Scientist: The target is a DUF488 family protein from Lactobacillaceae: MVYMVKIERIYGTESKGYRILIDSLWPRGVSKEKAAIDLWAKDIAPSADLRKQFYDHDIDEMAFRAIYLTELSSNPASKDFLQTLRDHEDSVLLYAAKDDHENNAKVLADYLKRQGFDFSKNEPEKEPDKDDQESKI

The starting nanobody, numbered sequentially along its chain, is: EVQLVESGGGLVQPGGSLRLSCAASGYVSSIDLTGWYRQAPGKGREFVAAINRDDSTEYADSVKGRFTISRDNSKNTVYLQMNSLRAEDTAVYYCAAWRVFSNELSYWGQGTQVTVSS

Colleague: Every structure and binding outcome here comes from prediction, with nothing measured.

Scientist: What happens when the first round changes the binder's phenylalanine 101 to tryptophan?

Colleague: Phe101, in CDR3, rests against the target's Ser47, Glu71, Ser74 and Asn75. The variant ranks lower and is dropped. Tryptophan keeps those neighbours and hydrogen-bonds to Ser74, so the contacts don't explain the loss.

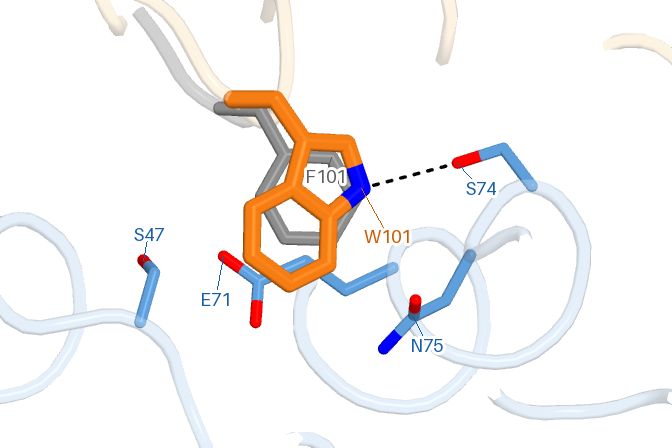
Phenylalanine 101 to tryptophan, with the old side chain gray, the new one orange, and target residues Ser47, Glu71, Ser74 and Asn75 blue. In every panel, a dashed line is a polar contact in that particular model; some don't hold up in repeat predictions, and the text doesn't count them.

Scientist: What about threonine 57 to tryptophan, in CDR2?

Colleague: Thr57 only grazes the target's Arg114. Predicted binding is stronger, and this becomes the working design. Trp57 lies against Ser135 in the target's C-terminal tail, probably reaching surface that threonine cannot.

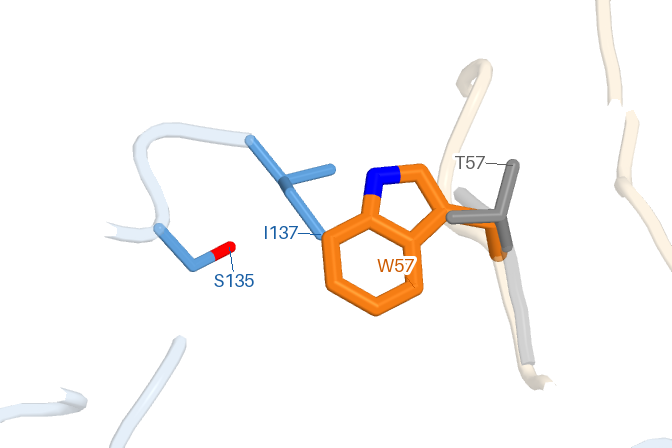
Threonine 57 to tryptophan, beside target Ser135 and Ile137.

Scientist: And tryptophan 57 to phenylalanine?

Colleague: This replaces the ring touching the target's Ser135. It ranks lower, so tryptophan stays. Phenylalanine loses that contact and merely brushes target Arg114, perhaps because it is smaller.

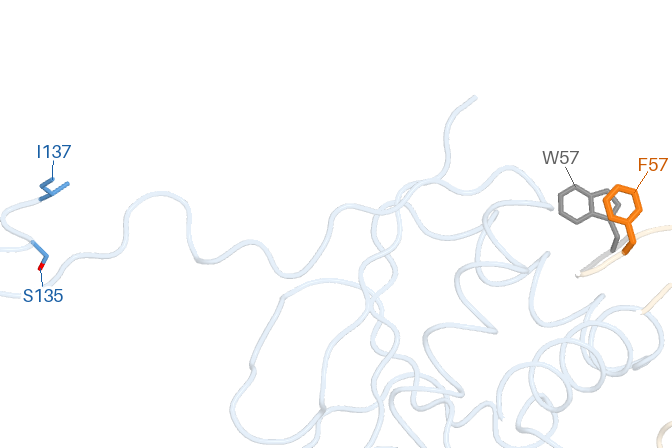
Tryptophan 57 to phenylalanine, beside target Ser135 and Ile137.

Scientist: How does tryptophan 57 to tyrosine compare?

Colleague: Starting from the same Ser135 contact, the ranking holds about level, and we keep tryptophan. Tyrosine also misses Ser135, so that contact cannot be the whole explanation. Tyrosine and tryptophan can both donate a hydrogen bond, unlike phenylalanine, so a polar ring may help, though no such bond appears.

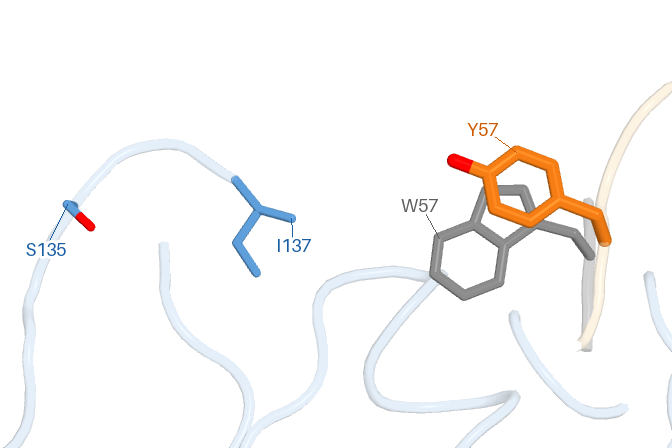
Tryptophan 57 to tyrosine, beside target Ser135 and Ile137.

Scientist: Back in CDR3, what does valine 100 to isoleucine do?

Colleague: Val100 sits on Thr70 and Glu71 of a target helix. Predicted binding is essentially unchanged, and valine remains. Isoleucine touches the same pair while the binder's Phe101 slips off target Ser74, so the extra carbon seems to add little.

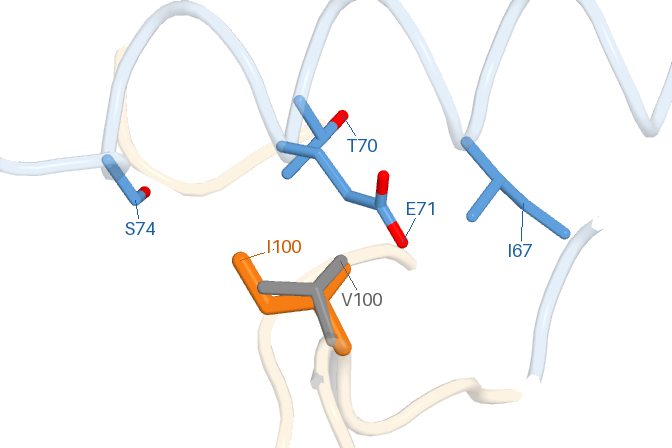
Valine 100 to isoleucine, with target Ile67, Thr70, Glu71 and Ser74.

Scientist: Next come asparagine 52 to arginine and tyrosine 59 to arginine, together.

Colleague: In CDR2, Asn52 leans on the target's Thr70, and Tyr59 hardly reaches its Met62. The pair ranks higher, and both join the working design. Arg52 hydrogen-bonds to target Thr70 and the Ala66 backbone and touches Ile137, despite the like charge of Arg114 nearby. Arg59 forms a salt bridge with target Asp131. Either could account for the gain.

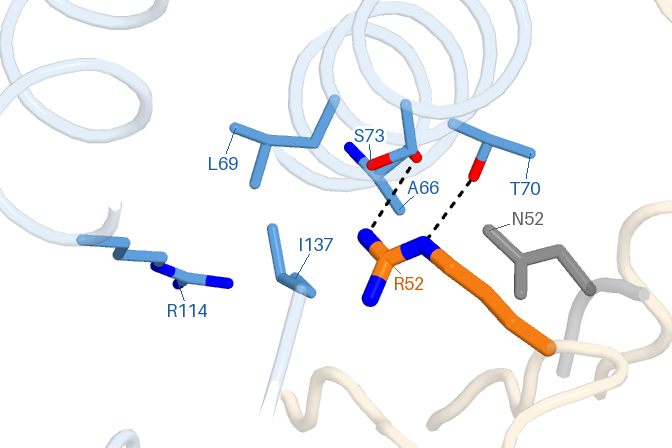
Asparagine 52 to arginine, with target residues including Ala66, Thr70, Arg114 and Ile137.

Scientist: What follows from aspartate 55 to glycine?

Colleague: Asp55, in CDR2, has no lasting contact with the target. The design ranks about the same, so aspartate stays. Glycine makes no contact either, and a new hydrogen bond from binder Tyr37 to the target's Asp60 backbone brings no evident benefit.

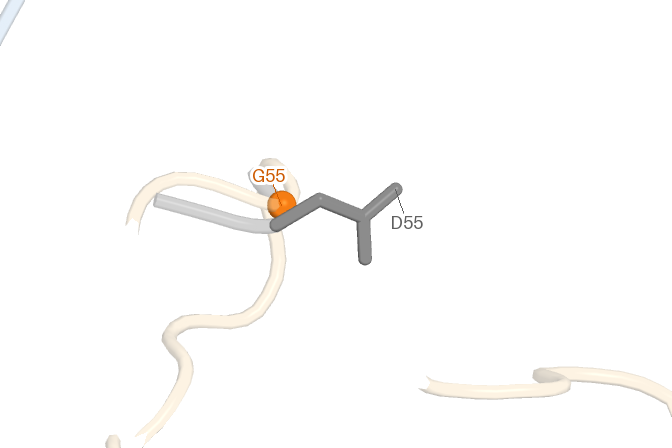
Aspartate 55 to glycine, with no target residue close enough to draw.

Scientist: Suppose we take arginine 52 to asparagine and tryptophan 57 to threonine.

Colleague: Arg52 has its two hydrogen bonds, and Trp57 now rests on the target's Glu134. Restoring the original residues weakens predicted binding, so neither reversal is kept. Asn52 bonds only to Thr70, Thr57 has no stable partner, and binder Leu105 leaves target Asp49. Shorter reach is a plausible cause, but the two effects can't be separated.

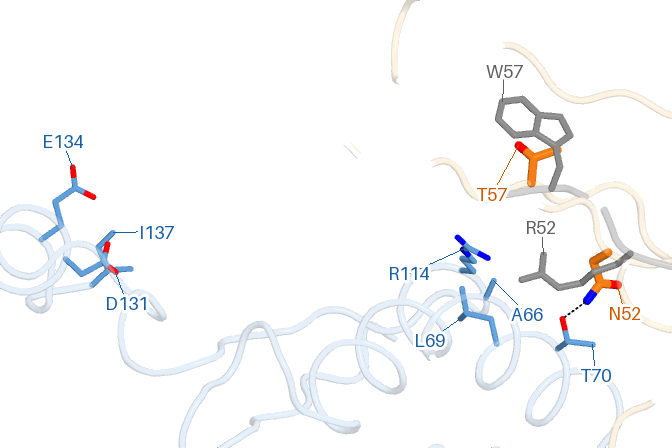
Arginine 52 to asparagine and tryptophan 57 to threonine, with target residues including Ala66, Thr70, Glu134 and Ile137.

Scientist: How about serine 56 to isoleucine?

Colleague: Ser56, also in CDR2, touches the target's Ile137. This one ranks lower and is set aside. Isoleucine only skims target Arg114 and Lys136, and the binder's Arg52 loses both hydrogen bonds. A bulkier residue here may disturb how the loop sits.

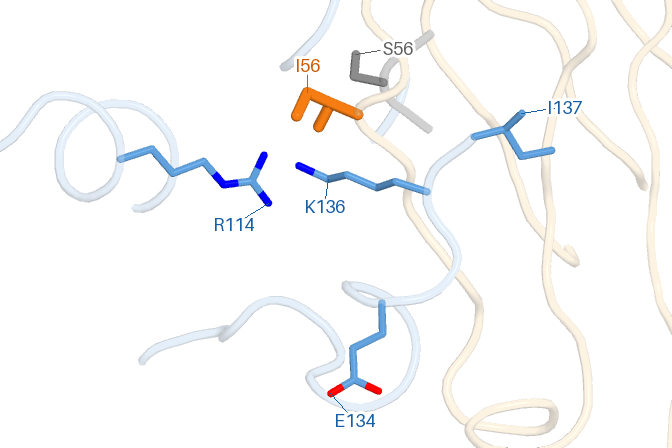
Serine 56 to isoleucine, with target Arg114, Glu134, Lys136 and Ile137.

Scientist: And serine 56 to arginine with phenylalanine 101 to histidine?

Colleague: Ser56 starts on the target's Ile137, and Phe101 on its Glu71, Ser74 and Asn75. Predicted binding is much weaker, so both are discarded. Arg56 meets target Lys136, while His101 bonds to the Glu71 backbone but leaves Ser74. Binder Arg52 trades its two hydrogen bonds for one to target Ser73. That echoes the previous round, although either edit may contribute.

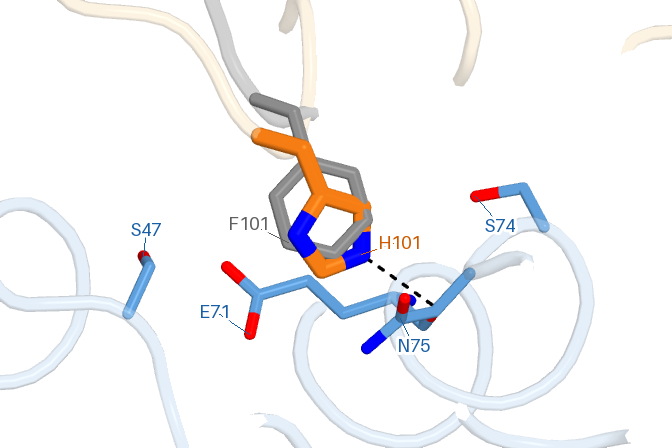
Phenylalanine 101 to histidine, with target Ser47, Glu71, Ser74 and Asn75.

Scientist: What of arginine 52 to tryptophan plus valine 100 to threonine?

Colleague: Arg52 bonds to the target's Ala66 and Thr70, and Val100 covers Thr70 and Glu71. The variant ranks far lower and goes no further. No reliable binding arrangement emerges, so there are no contacts to read. Losing arginine's hydrogen bonds could matter, as could making position 100 polar.

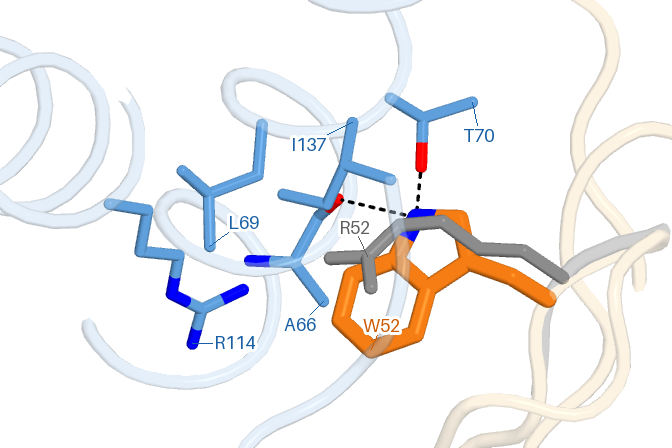
Arginine 52 to tryptophan, with target Ala66, Leu69, Thr70, Arg114 and Ile137.

Scientist: Then aspartate 54 to glycine?

Colleague: Asp54 is a CDR2 residue without a consistent target partner. Predicted binding falls sharply, and aspartate is retained. The variant cannot be placed on the target with confidence. Contacts don't explain this, but aspartate may support a loop shape that flexible glycine loosens.

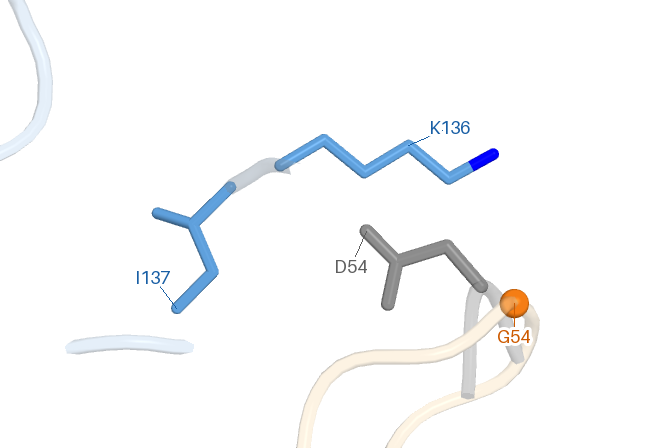
Aspartate 54 to glycine, with the variant laid onto the earlier design's pose near target Lys136 and Ile137.

Scientist: What happens with leucine 105 to phenylalanine?

Colleague: Leu105, in CDR3, contacts the target's Asp49 and Gln53. The edit ranks higher and enters the working design. Phe105 keeps both and adds target Leu50. Elsewhere, binder Trp98 gains a hydrogen bond to Gln53, and binder Trp108 meets target Ile59. The broader hydrophobic ring probably seats this side of the nanobody more snugly.

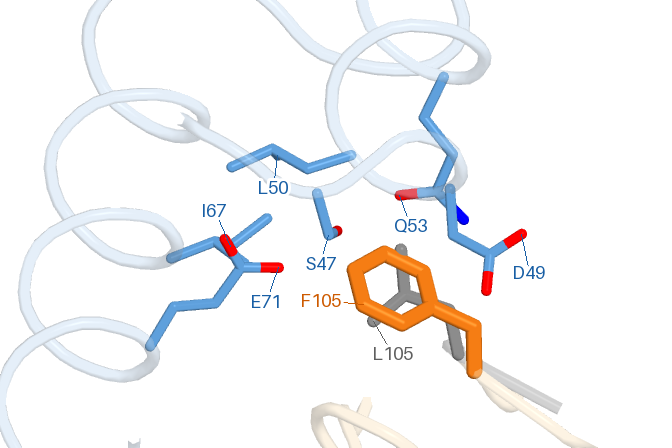
Leucine 105 to phenylalanine, with target residues including Asp49, Leu50 and Gln53.

Scientist: Now take leucine 33 to isoleucine with serine 56 to isoleucine.

Colleague: Leu33, in CDR1, lies on the target's Ala66 and Ile67, and Ser56 now touches its Ser135 and Lys136. Together they rank much lower, and neither is adopted. Ile33 shifts from Ala66 to Thr70, Ile56 holds no contact, and binder Arg52 again loses both hydrogen bonds. Ile56 was unfavorable alone, so Ile33's share is uncertain.

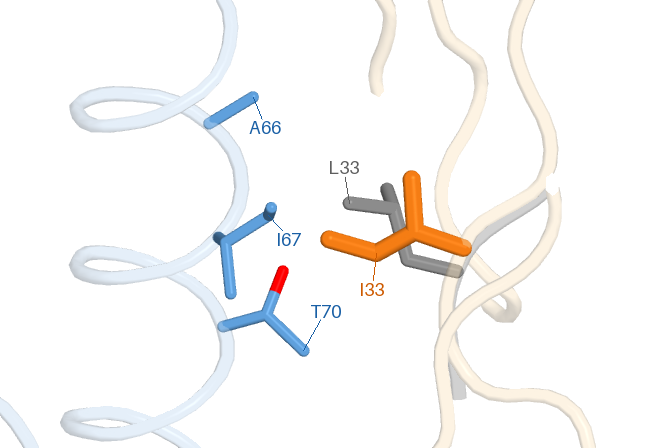
Leucine 33 to isoleucine, with target Ala66, Ile67 and Thr70.

Scientist: Does arginine 59 to valine change anything?

Colleague: By now Arg59 only brushes the target's Met62 and Asp132. The ranking barely moves, and arginine stays. Valine just grazes Met62. The earlier salt bridge thus seems dispensable, suggesting that Arg52 is the more useful of the two arginines.

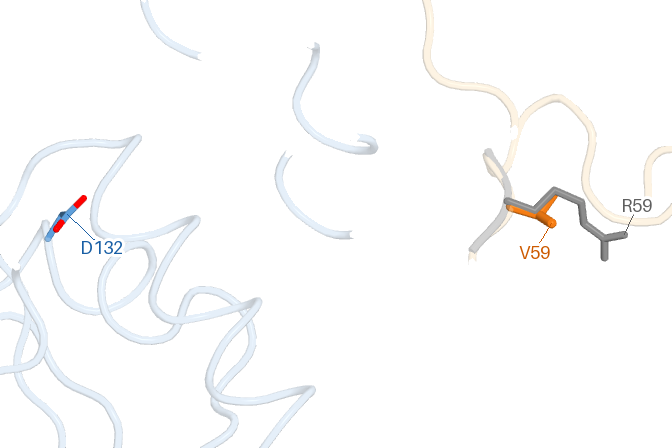
Arginine 59 to valine, near target Asp132.

Scientist: And phenylalanine 101 to lysine with serine 106 to asparagine?

Colleague: Phe101 covers the target's Glu71, Ser74 and Asn75, while Ser106, also in CDR3, hydrogen-bonds to its Gln53. Predicted binding is far weaker, so the working design stands. Asn106 keeps that bond, but Lys101 holds only Ser74, with no salt bridge to Glu71. The contacts gained by binder Trp98, Phe105 and Trp108 also vanish. CDR3 probably sits less well, through either edit or both.

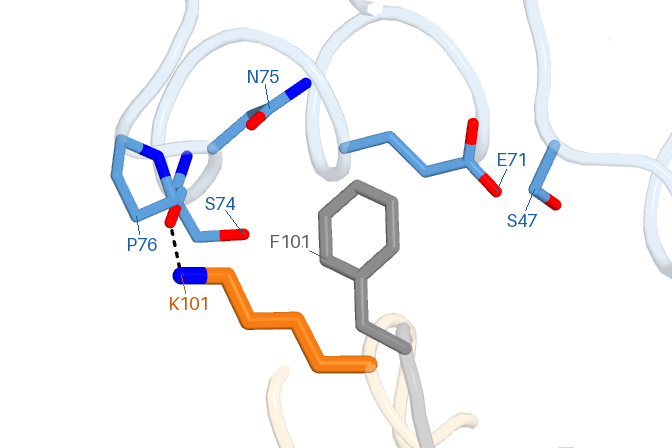
Phenylalanine 101 to lysine, with target Ser47, Glu71, Ser74, Asn75 and Pro76.

Scientist: Which design is best overall?

Colleague: The one carrying Arg52, Trp57, Arg59 and Phe105. It ranks far higher than the start, with a confidently predicted interface.

Its sequence is: EVQLVESGGGLVQPGGSLRLSCAASGYVSSIDLTGWYRQAPGKGREFVAAIRRDDSWERADSVKGRFTISRDNSKNTVYLQMNSLRAEDTAVYYCAAWRVFSNEFSYWGQGTQVTVSS

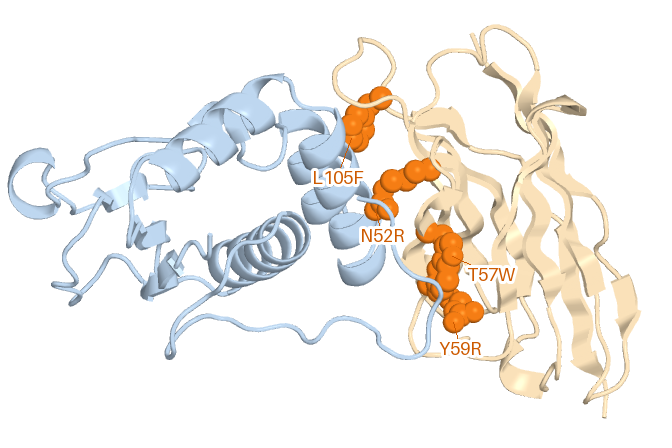
The whole final complex, with the target pale blue, the binder pale orange, and side chains that differ from the start as orange spheres.

Scientist: So what does this target want from a binder?

Colleague: The predictions favor hydrophobic cover along the target helix from Met62 to Ser74, supplied by binder Leu33, Tyr37, Phe47, Trp98, Val100 and Phe101. Beside that, they favor phenylalanine at binder position 105 against target Leu50, with binder Trp98 and Ser106 bonding to Gln53.

In CDR2, they favor arginine's long hydrogen-bonding reach from position 52 to target Ala66 and Thr70, a small serine at 56, and tryptophan or tyrosine at 57. Binder Glu58 pairs with target Arg65 and Arg114, though it is never varied. Positions 55 and 59 look tolerant.

Avoid bulk at binder position 56, phenylalanine at 57 and glycine at 54, even though Asp54 has no steady contact. Keep phenylalanine at 101: every variant replacing it ranks lower despite a new hydrogen bond there, though only tryptophan is tried alone.